User: The target is a bacterial ParB/Srx family N-terminal domain-containing protein.

Target sequence: KTFMILPWAGCSLNPKDIHFMQSSIKNQTGAHTVLDNAKALSNGSLKPSDLPAIKVWKDPSGKIWTLDHRRLAAFKIAGLNEVPVQWATPKEIAGQMWKMTTKTNGESIILKLGDGIKQIIGG

Starting minibinder: EEERELVETIKRSIRRFFEQMRRELSEAERRLRALIEQFRPVLSPEDFEEVKRVYRRERREHLERLASQ

Structure prediction before any mutation:
């Protein structure tokens, strides 16, 4: 097995310092739910390094925001203190900035579980 | 050329933001404005002014839509 050391291999942040741009996300959008991933992260069957690094960006006040809300939600639920991150490019930020809908200064996000059931993540 | 692509991406996101917005403009709009300002150093003054023109137009049209309801 061969690997290349990437420039971002050591870049990590505490999920408590990262904020949600969106006000809500769905628990299920594909094969894996936010809650399933959070449970796997909590019990160690999934490591943060097994997932693509979440992309983050910093505003002028120093506040850090993510483009990858579902993974951040799973990290926060799992109570992790350190996760791999990657700094977003201007183009990536531009393409996702329409999602800046938070009503809680990025402190929390609503996780939609289906059938009108919701859970608040973070705080 | 990469700058032109970035400008067009910003403009599309502004349009999408206001298209999906159905209610208040207060907090979310303020944050969008702040985010747009972060692009000032990576765009020419002319291109940044173009972005601001799109922003003002989309905001005006959004407010007009709300007033017609």
């Amino acid at each position: 097995k061969t690997f290349m050391i990437l420039p971002w291999a050591g870049c990590s942040l505490n999920p408590k310092d990262i904020h949600f741009m969106q006000s809500s996300i769905k628990n299920q959008t594909g094969a894996h739910t936010v809650l399933d991933n959070a449970k796997a992260l909590s019990n160690g069957s999934l490591k943060p390094s097994d997932l693509p690094a979440i992309k983050v960006w910093k505003d002028p006040s120093g506040k850090i925001w993510t483009l990858d809300h579902r993974r951040l939600a799973a990290f926060k639920i799992a109570g992790l203190n350190e996760v791999p991150v990657q700094w977003a490019t201007p183009k990536e930020i531009a393409g996702q900035m329409w999602k800046m809908t938070t009503k809680t200064n990025g402190e929390s996000i609503i996780l939609k579980l289906g059938d009108g059931i919701k859970q608040i993540i973070g705080g | 050329e990469e700058e032109r692509e970035l400008v067009e991406t910003i403009k599309r996101s502004i349009r999408r933001f206001f298209e999906q917005m159905r209610r208040e403009l207060s907090e979310a709009e303020r944050r969008l404005r702040a985010l747009i300002e972060q692009f000032r150093p990576v765009l020419s003054p002319e291109d940044f002014e173009e972005v601001k023109r799109v922003y003002r137009r989309e905001r005006r049209e959004h407010l007009e839509r709300l007033a017609s309801q």

Advisor: All structures and binding effects here are computed, and none has been tested experimentally.

User: What does Ser13Leu do in the binder's first helix?

Advisor: The variant is far less likely to bind, by the model. Ser13 hydrogen-bonds to the backbone of target Ala94 and rests against Met97 and Trp98. Leucine is bulkier and cannot make that bond, which may explain why no reliable complex emerges.

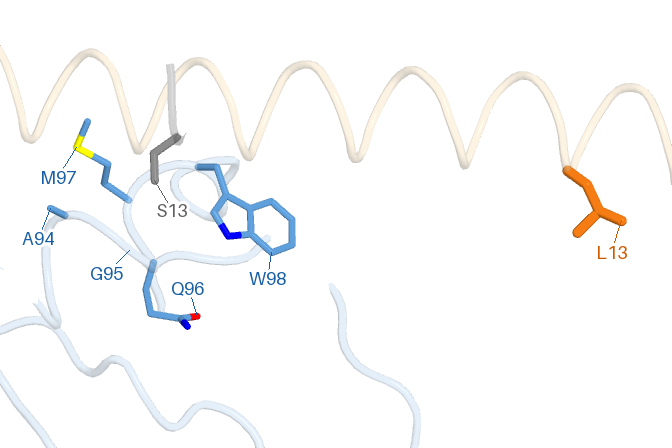
Ser13Leu beside target Ala94, Met97 and Trp98, with the old side chain gray, the new one orange and target residues blue. These views use one predicted model apiece and draw its polar contacts as dashes; the text follows the consensus of the predictions, so the two can differ.

User: And Phe17Met, a turn further along?

Advisor: It is a much poorer predicted binder. Phe17 lies against target Trp98, whereas with methionine the binder's placement is uncertain. A flexible chain may substitute poorly for a flat ring.

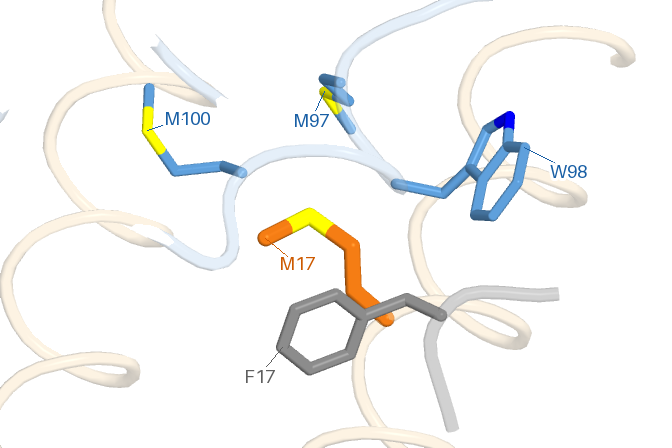
Phe17Met near target Met97, Trp98 and Met100.

User: What about Phe17Tyr?

Advisor: This too is predicted to be very harmful. The ring that meets target Trp98 remains, yet no dependable binding arrangement appears, suggesting the added hydroxyl is unwelcome.

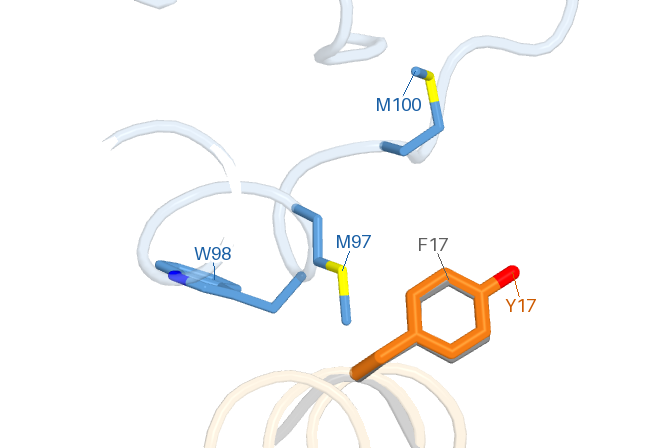
Phe17Tyr near target Met97, Trp98 and Met100.

User: How does Gln20Glu fare with Ser26Leu?

Advisor: The modelled interaction gets much weaker. Gln20 touches target Trp98 and hydrogen-bonds to its backbone, while Ser26, in the binder's second helix, has no lasting contact. The variant cannot be placed reliably. Losing glutamine's hydrogen-bond donor could matter, but neither mutation is isolated.

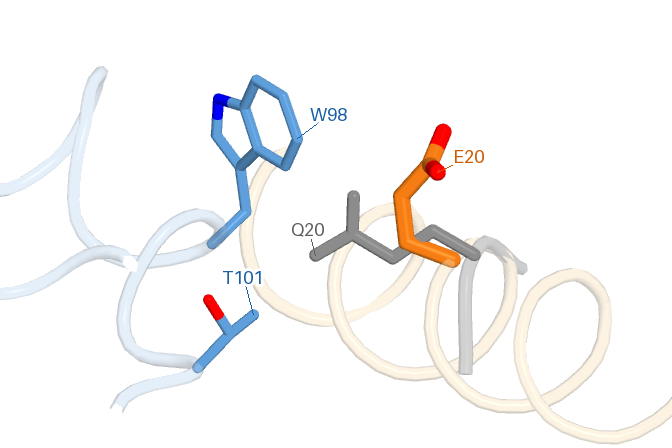
Gln20Glu beside target Trp98 and Thr101.

User: What about Glu1Asp with Arg22Lys?

Advisor: This is a better predicted binder and becomes the working design. Both loop positions keep their charge, and neither steadily touches the target before or after, so contacts do not explain the gain.

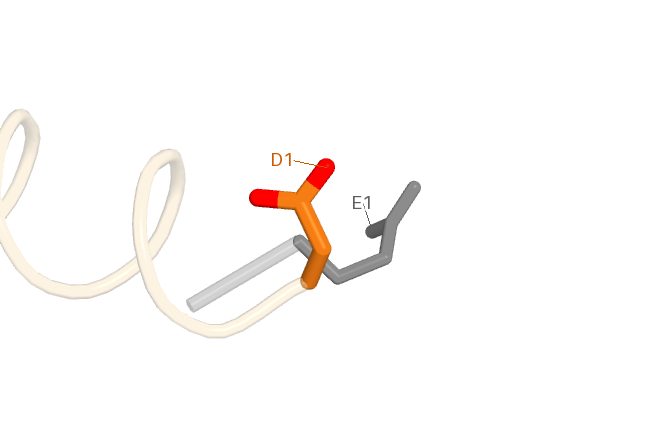
Glu1Asp, with no target residue close enough to draw.

User: What happens with Arg16Asn and Ala28Arg?

Advisor: The variant is expected to be a far weaker binder. Arg16 leans on target Trp98, and the binder's second-helix Ala28 grazes target Met100 and Thr101. Afterward, the complex is poorly defined. Shortening one side chain may uncover the tryptophan, or enlarging the other may cause crowding.

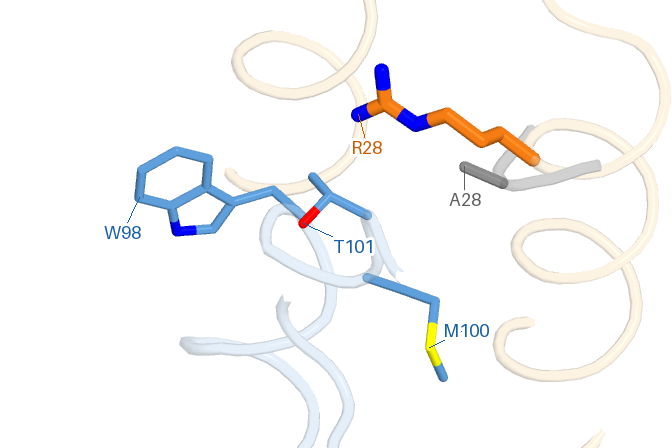
Ala28Arg near target Trp98, Met100 and Thr101.

User: And Ile36Glu, in the second helix?

Advisor: By the model, it is much less likely to bind. Ile36 only brushes target Met97, but glutamate leaves no convincing complex. A charge beside that nonpolar side chain is probably costly.

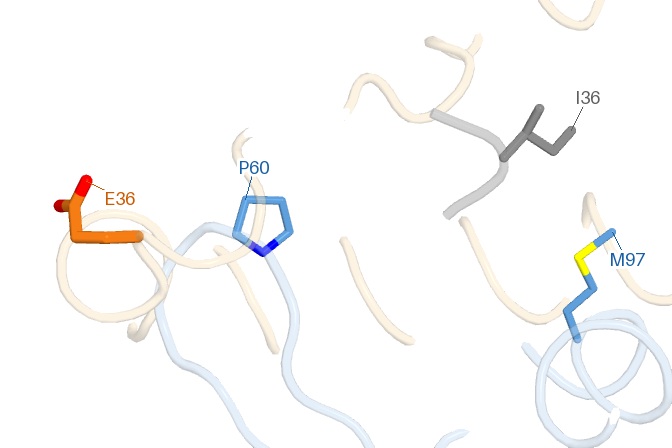
Ile36Glu near target Pro60 and Met97.

User: What does Arg16His do?

Advisor: It is predicted to be harmful. Histidine contacts target Trp98 as arginine does, so no lost contact accounts for this. Arginine's reach and positive charge may suit the aromatic ring better.

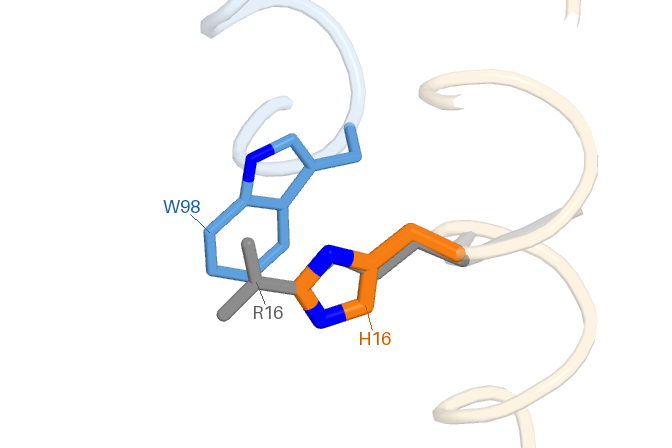
Arg16His beside target Trp98.

User: What if Phe17Tyr and Gln20Glu come together?

Advisor: They give a far poorer predicted binder. Both original residues touch target Trp98, and the variant has no trustworthy placement, echoing the earlier variants containing either mutation.

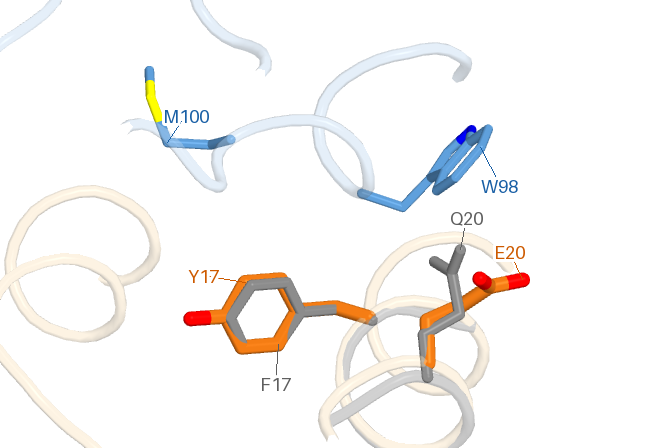
Phe17Tyr and Gln20Glu near target Trp98 and Met100.

User: How about Glu61Ala, in the third helix?

Advisor: The modelled interaction gets stronger, and the mutation joins the working design. Neither side chain steadily contacts the target, though binder Phe39 gains contact with target Met97. Alanine favors helices, so the effect may be indirect.

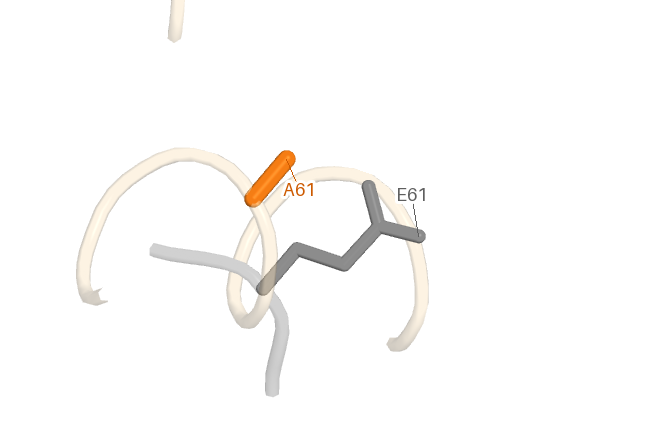
Glu61Ala, with no target residue close enough to draw.

User: What comes of Ile10Met with Val42Leu?

Advisor: This variant is expected to be a much stronger binder, and both mutations carry forward. First-helix Met10 retains isoleucine's contact with target Met97. Second-helix Leu42 reaches target Phe3 and Pro90, where valine has no consistent partner. Binder Ile14 and Ile36 now press against target Met97, and binder Leu35 meets target Phe3, while binder Leu6 and Phe39 lose target Lys91 and Met97, respectively. The longer nonpolar chains plausibly improve the fit, though their separate contributions are unknown.

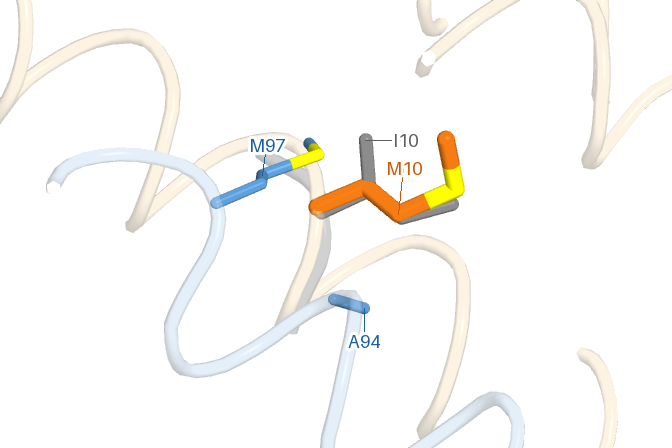
Ile10Met beside target Ala94 and Met97.

User: And Ser13Leu with Arg16His?

Advisor: Together they are predicted to be very harmful. Ser13 now hydrogen-bonds to the target backbone at Ala94 and Gly95, and binder Arg16 touches target Trp98. Replacing both leaves the complex uncertain, consistent with each mutation's earlier cost.

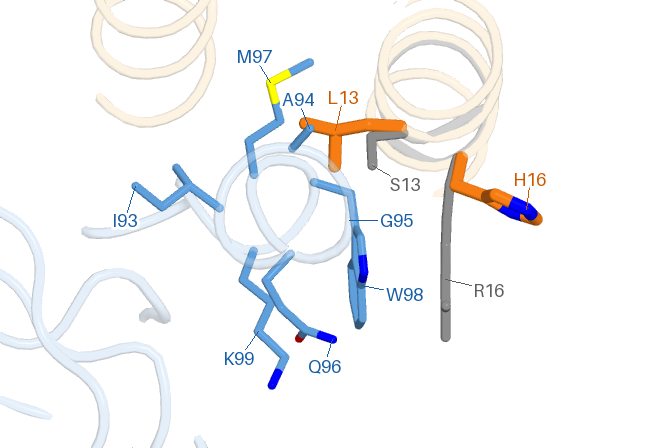
Ser13Leu and Arg16His near target Ala94, Gly95, Met97 and Trp98.

User: What about Ser13Asn?

Advisor: The modelled interaction becomes far weaker. Asparagine keeps the bond to target Ala94 and contact with Met97 and Trp98, but touches Gly95 without bonding. Binder Ile14 and Ile36 lose target Met97, although binder Phe39 gains it, and binder Phe17 and Ala28 reach target Thr101. The larger side chain may shift how the helices sit.

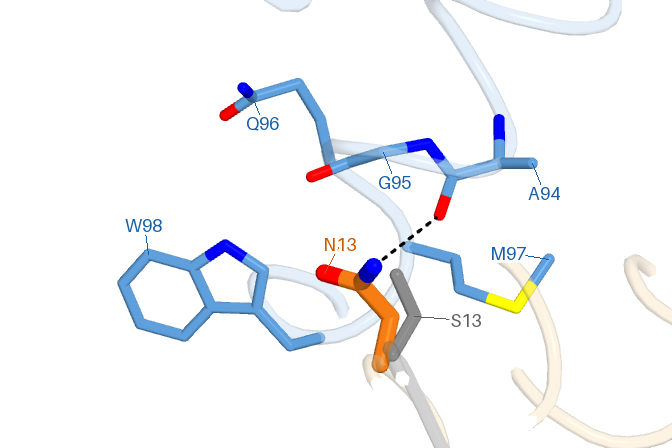
Ser13Asn beside target Ala94, Gly95, Met97 and Trp98.

User: How does Ser13Val fare with Ile36Ala?

Advisor: It is far less likely to bind, by the model. Valine lacks the hydroxyl that bonds to target Ala94 and Gly95, and alanine has less reach toward target Met97. Either could explain why no credible complex forms.

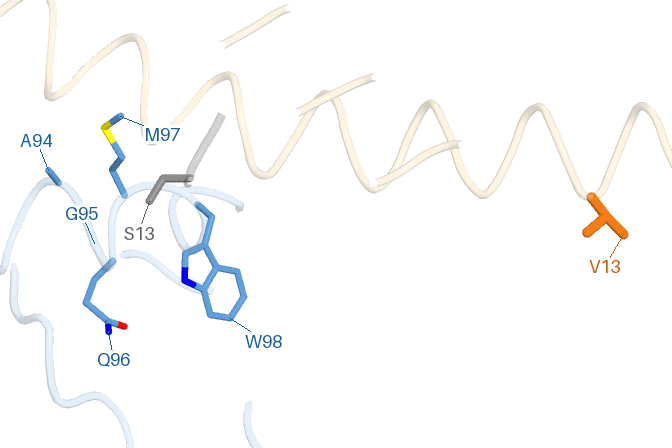
Ser13Val near target Ala94, Gly95, Met97 and Trp98.

User: And Phe17Met with Phe39Tyr?

Advisor: The pair makes a much poorer predicted binder. Met17 still touches target Trp98. In the second helix, Phe39 sits against target Phe3, Pro90, Ile93 and Ala94; tyrosine bonds to the Pro90 and Ala94 backbone and gains Met97, but loses Phe3 and Ile93. Binder Gln20 loses its bond to target Trp98, and binder Ile14 and Leu35 lose target Met97 and Phe3, respectively. Since Phe17Met alone is already costly, tyrosine's share is unclear.

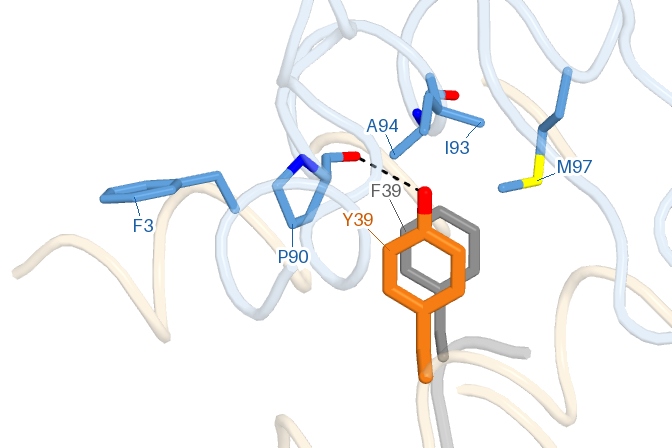
Phe39Tyr among target Phe3, Pro90, Ile93, Ala94 and Met97.

User: What does Leu25Asn do, in the loop between the first two helices?

Advisor: It is predicted to be helpful and enters the working design. Leucine has no stable target contact, while asparagine lightly brushes target Thr101 and Lys103. A polar residue may suit this edge, though such faint contacts explain little.

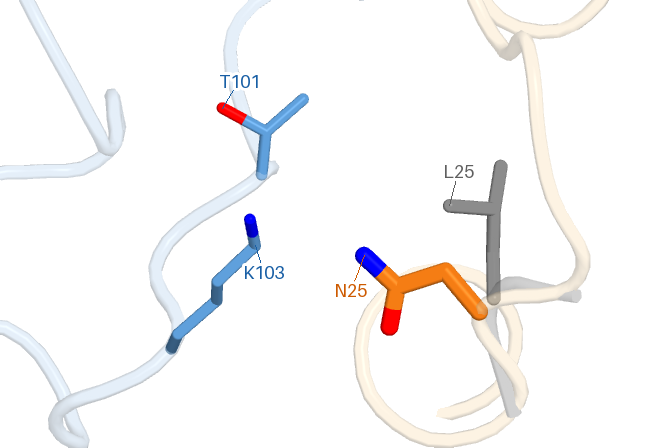
Leu25Asn near target Thr101 and Lys103.

User: What does Ser13Asn do in this working design?

Advisor: Here it is predicted to be harmless, but brings no gain, so serine stays. Again the bond to target Gly95 goes, and binder Ile14 and Ile36 lose target Met97. This time binder Glu27 touches target Lys103 and bonds to the Asn105 backbone, while binder Arg31 meets target Trp65. With Asn25 in the binder, these contacts may compensate.

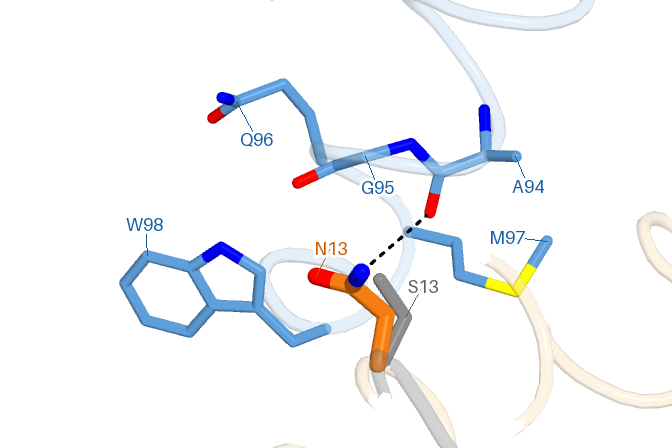
Ser13Asn beside target Ala94, Gly95, Met97 and Trp98.

User: And Thr9Ile with Ser13Asn?

Advisor: The modelled interaction is essentially unchanged, and neither mutation is kept. First-helix Ile9 adds target Lys91 to threonine's contact with Ala94. Binder Asn13 bonds to target Ala94 but loses Met97 and the Gly95 bond. Binder Leu6 and Glu27 gain target Lys91 and Lys103, respectively, and binder Asn25 bonds to target Thr101's backbone, while binder Ile14 and Ile36 lose target Met97. Gains and losses appear to cancel.

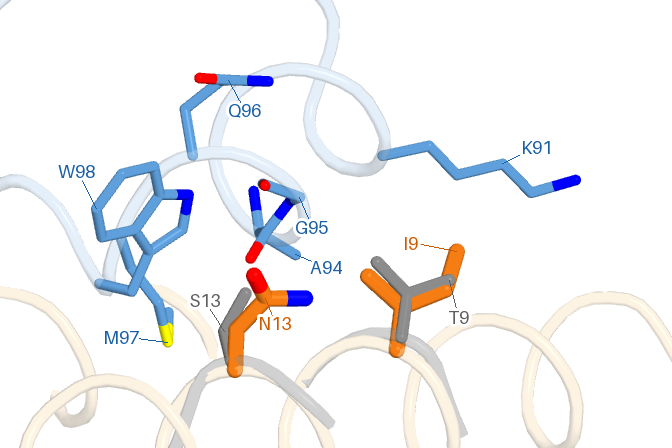
Thr9Ile and Ser13Asn near target Lys91, Ala94, Gly95 and Trp98.

User: Which design comes out best, and what does this target want?

Advisor: The best carries Glu1Asp, Ile10Met, Arg22Lys, Leu25Asn, Val42Leu and Glu61Ala. It is expected to be a far stronger binder than the start, with a confidently modelled interface.

Final sequence: DEERELVETMKRSIRRFFEQMKRENSEAERRLRALIEQFRPLLSPEDFEEVKRVYRRERRAHLERLASQ

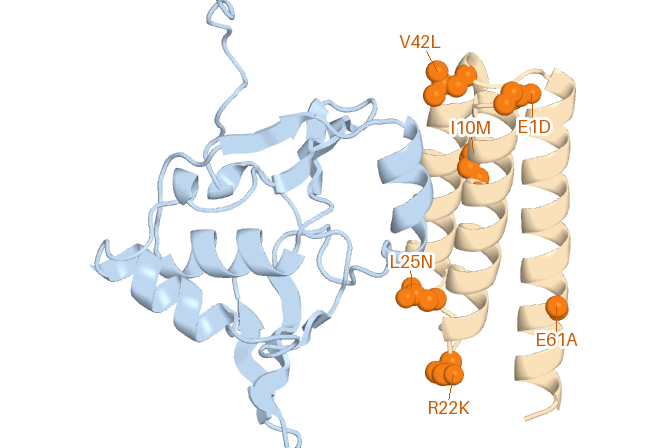
The final complex, with the target pale blue, the binder pale orange and mutated side chains as orange spheres.

The predictions favor nonpolar side chains around target Met97, supplied by binder Met10, Ile14, Leu32, Leu35 and Ile36, with binder Phe39 and Leu42 against target Pro90. Target Trp98 is best served by the binder's long, positive Arg16, aromatic Phe17 and hydrogen-bonding Gln20. Binder position 13 favors a small serine that bonds to the target backbone, with asparagine tolerated only alongside Asn25. At the edges, binder Glu5 forms a salt bridge with target Lys91, and binder Arg31 and Gln38 hydrogen-bond to target Asn105 and the Lys58 backbone, respectively.

In the binder, the predictions argue against leucine at 13, histidine at 16, methionine or tyrosine at 17 and a negative charge at 36. Glutamate at 20 is also suspect, though it appears only with other mutations.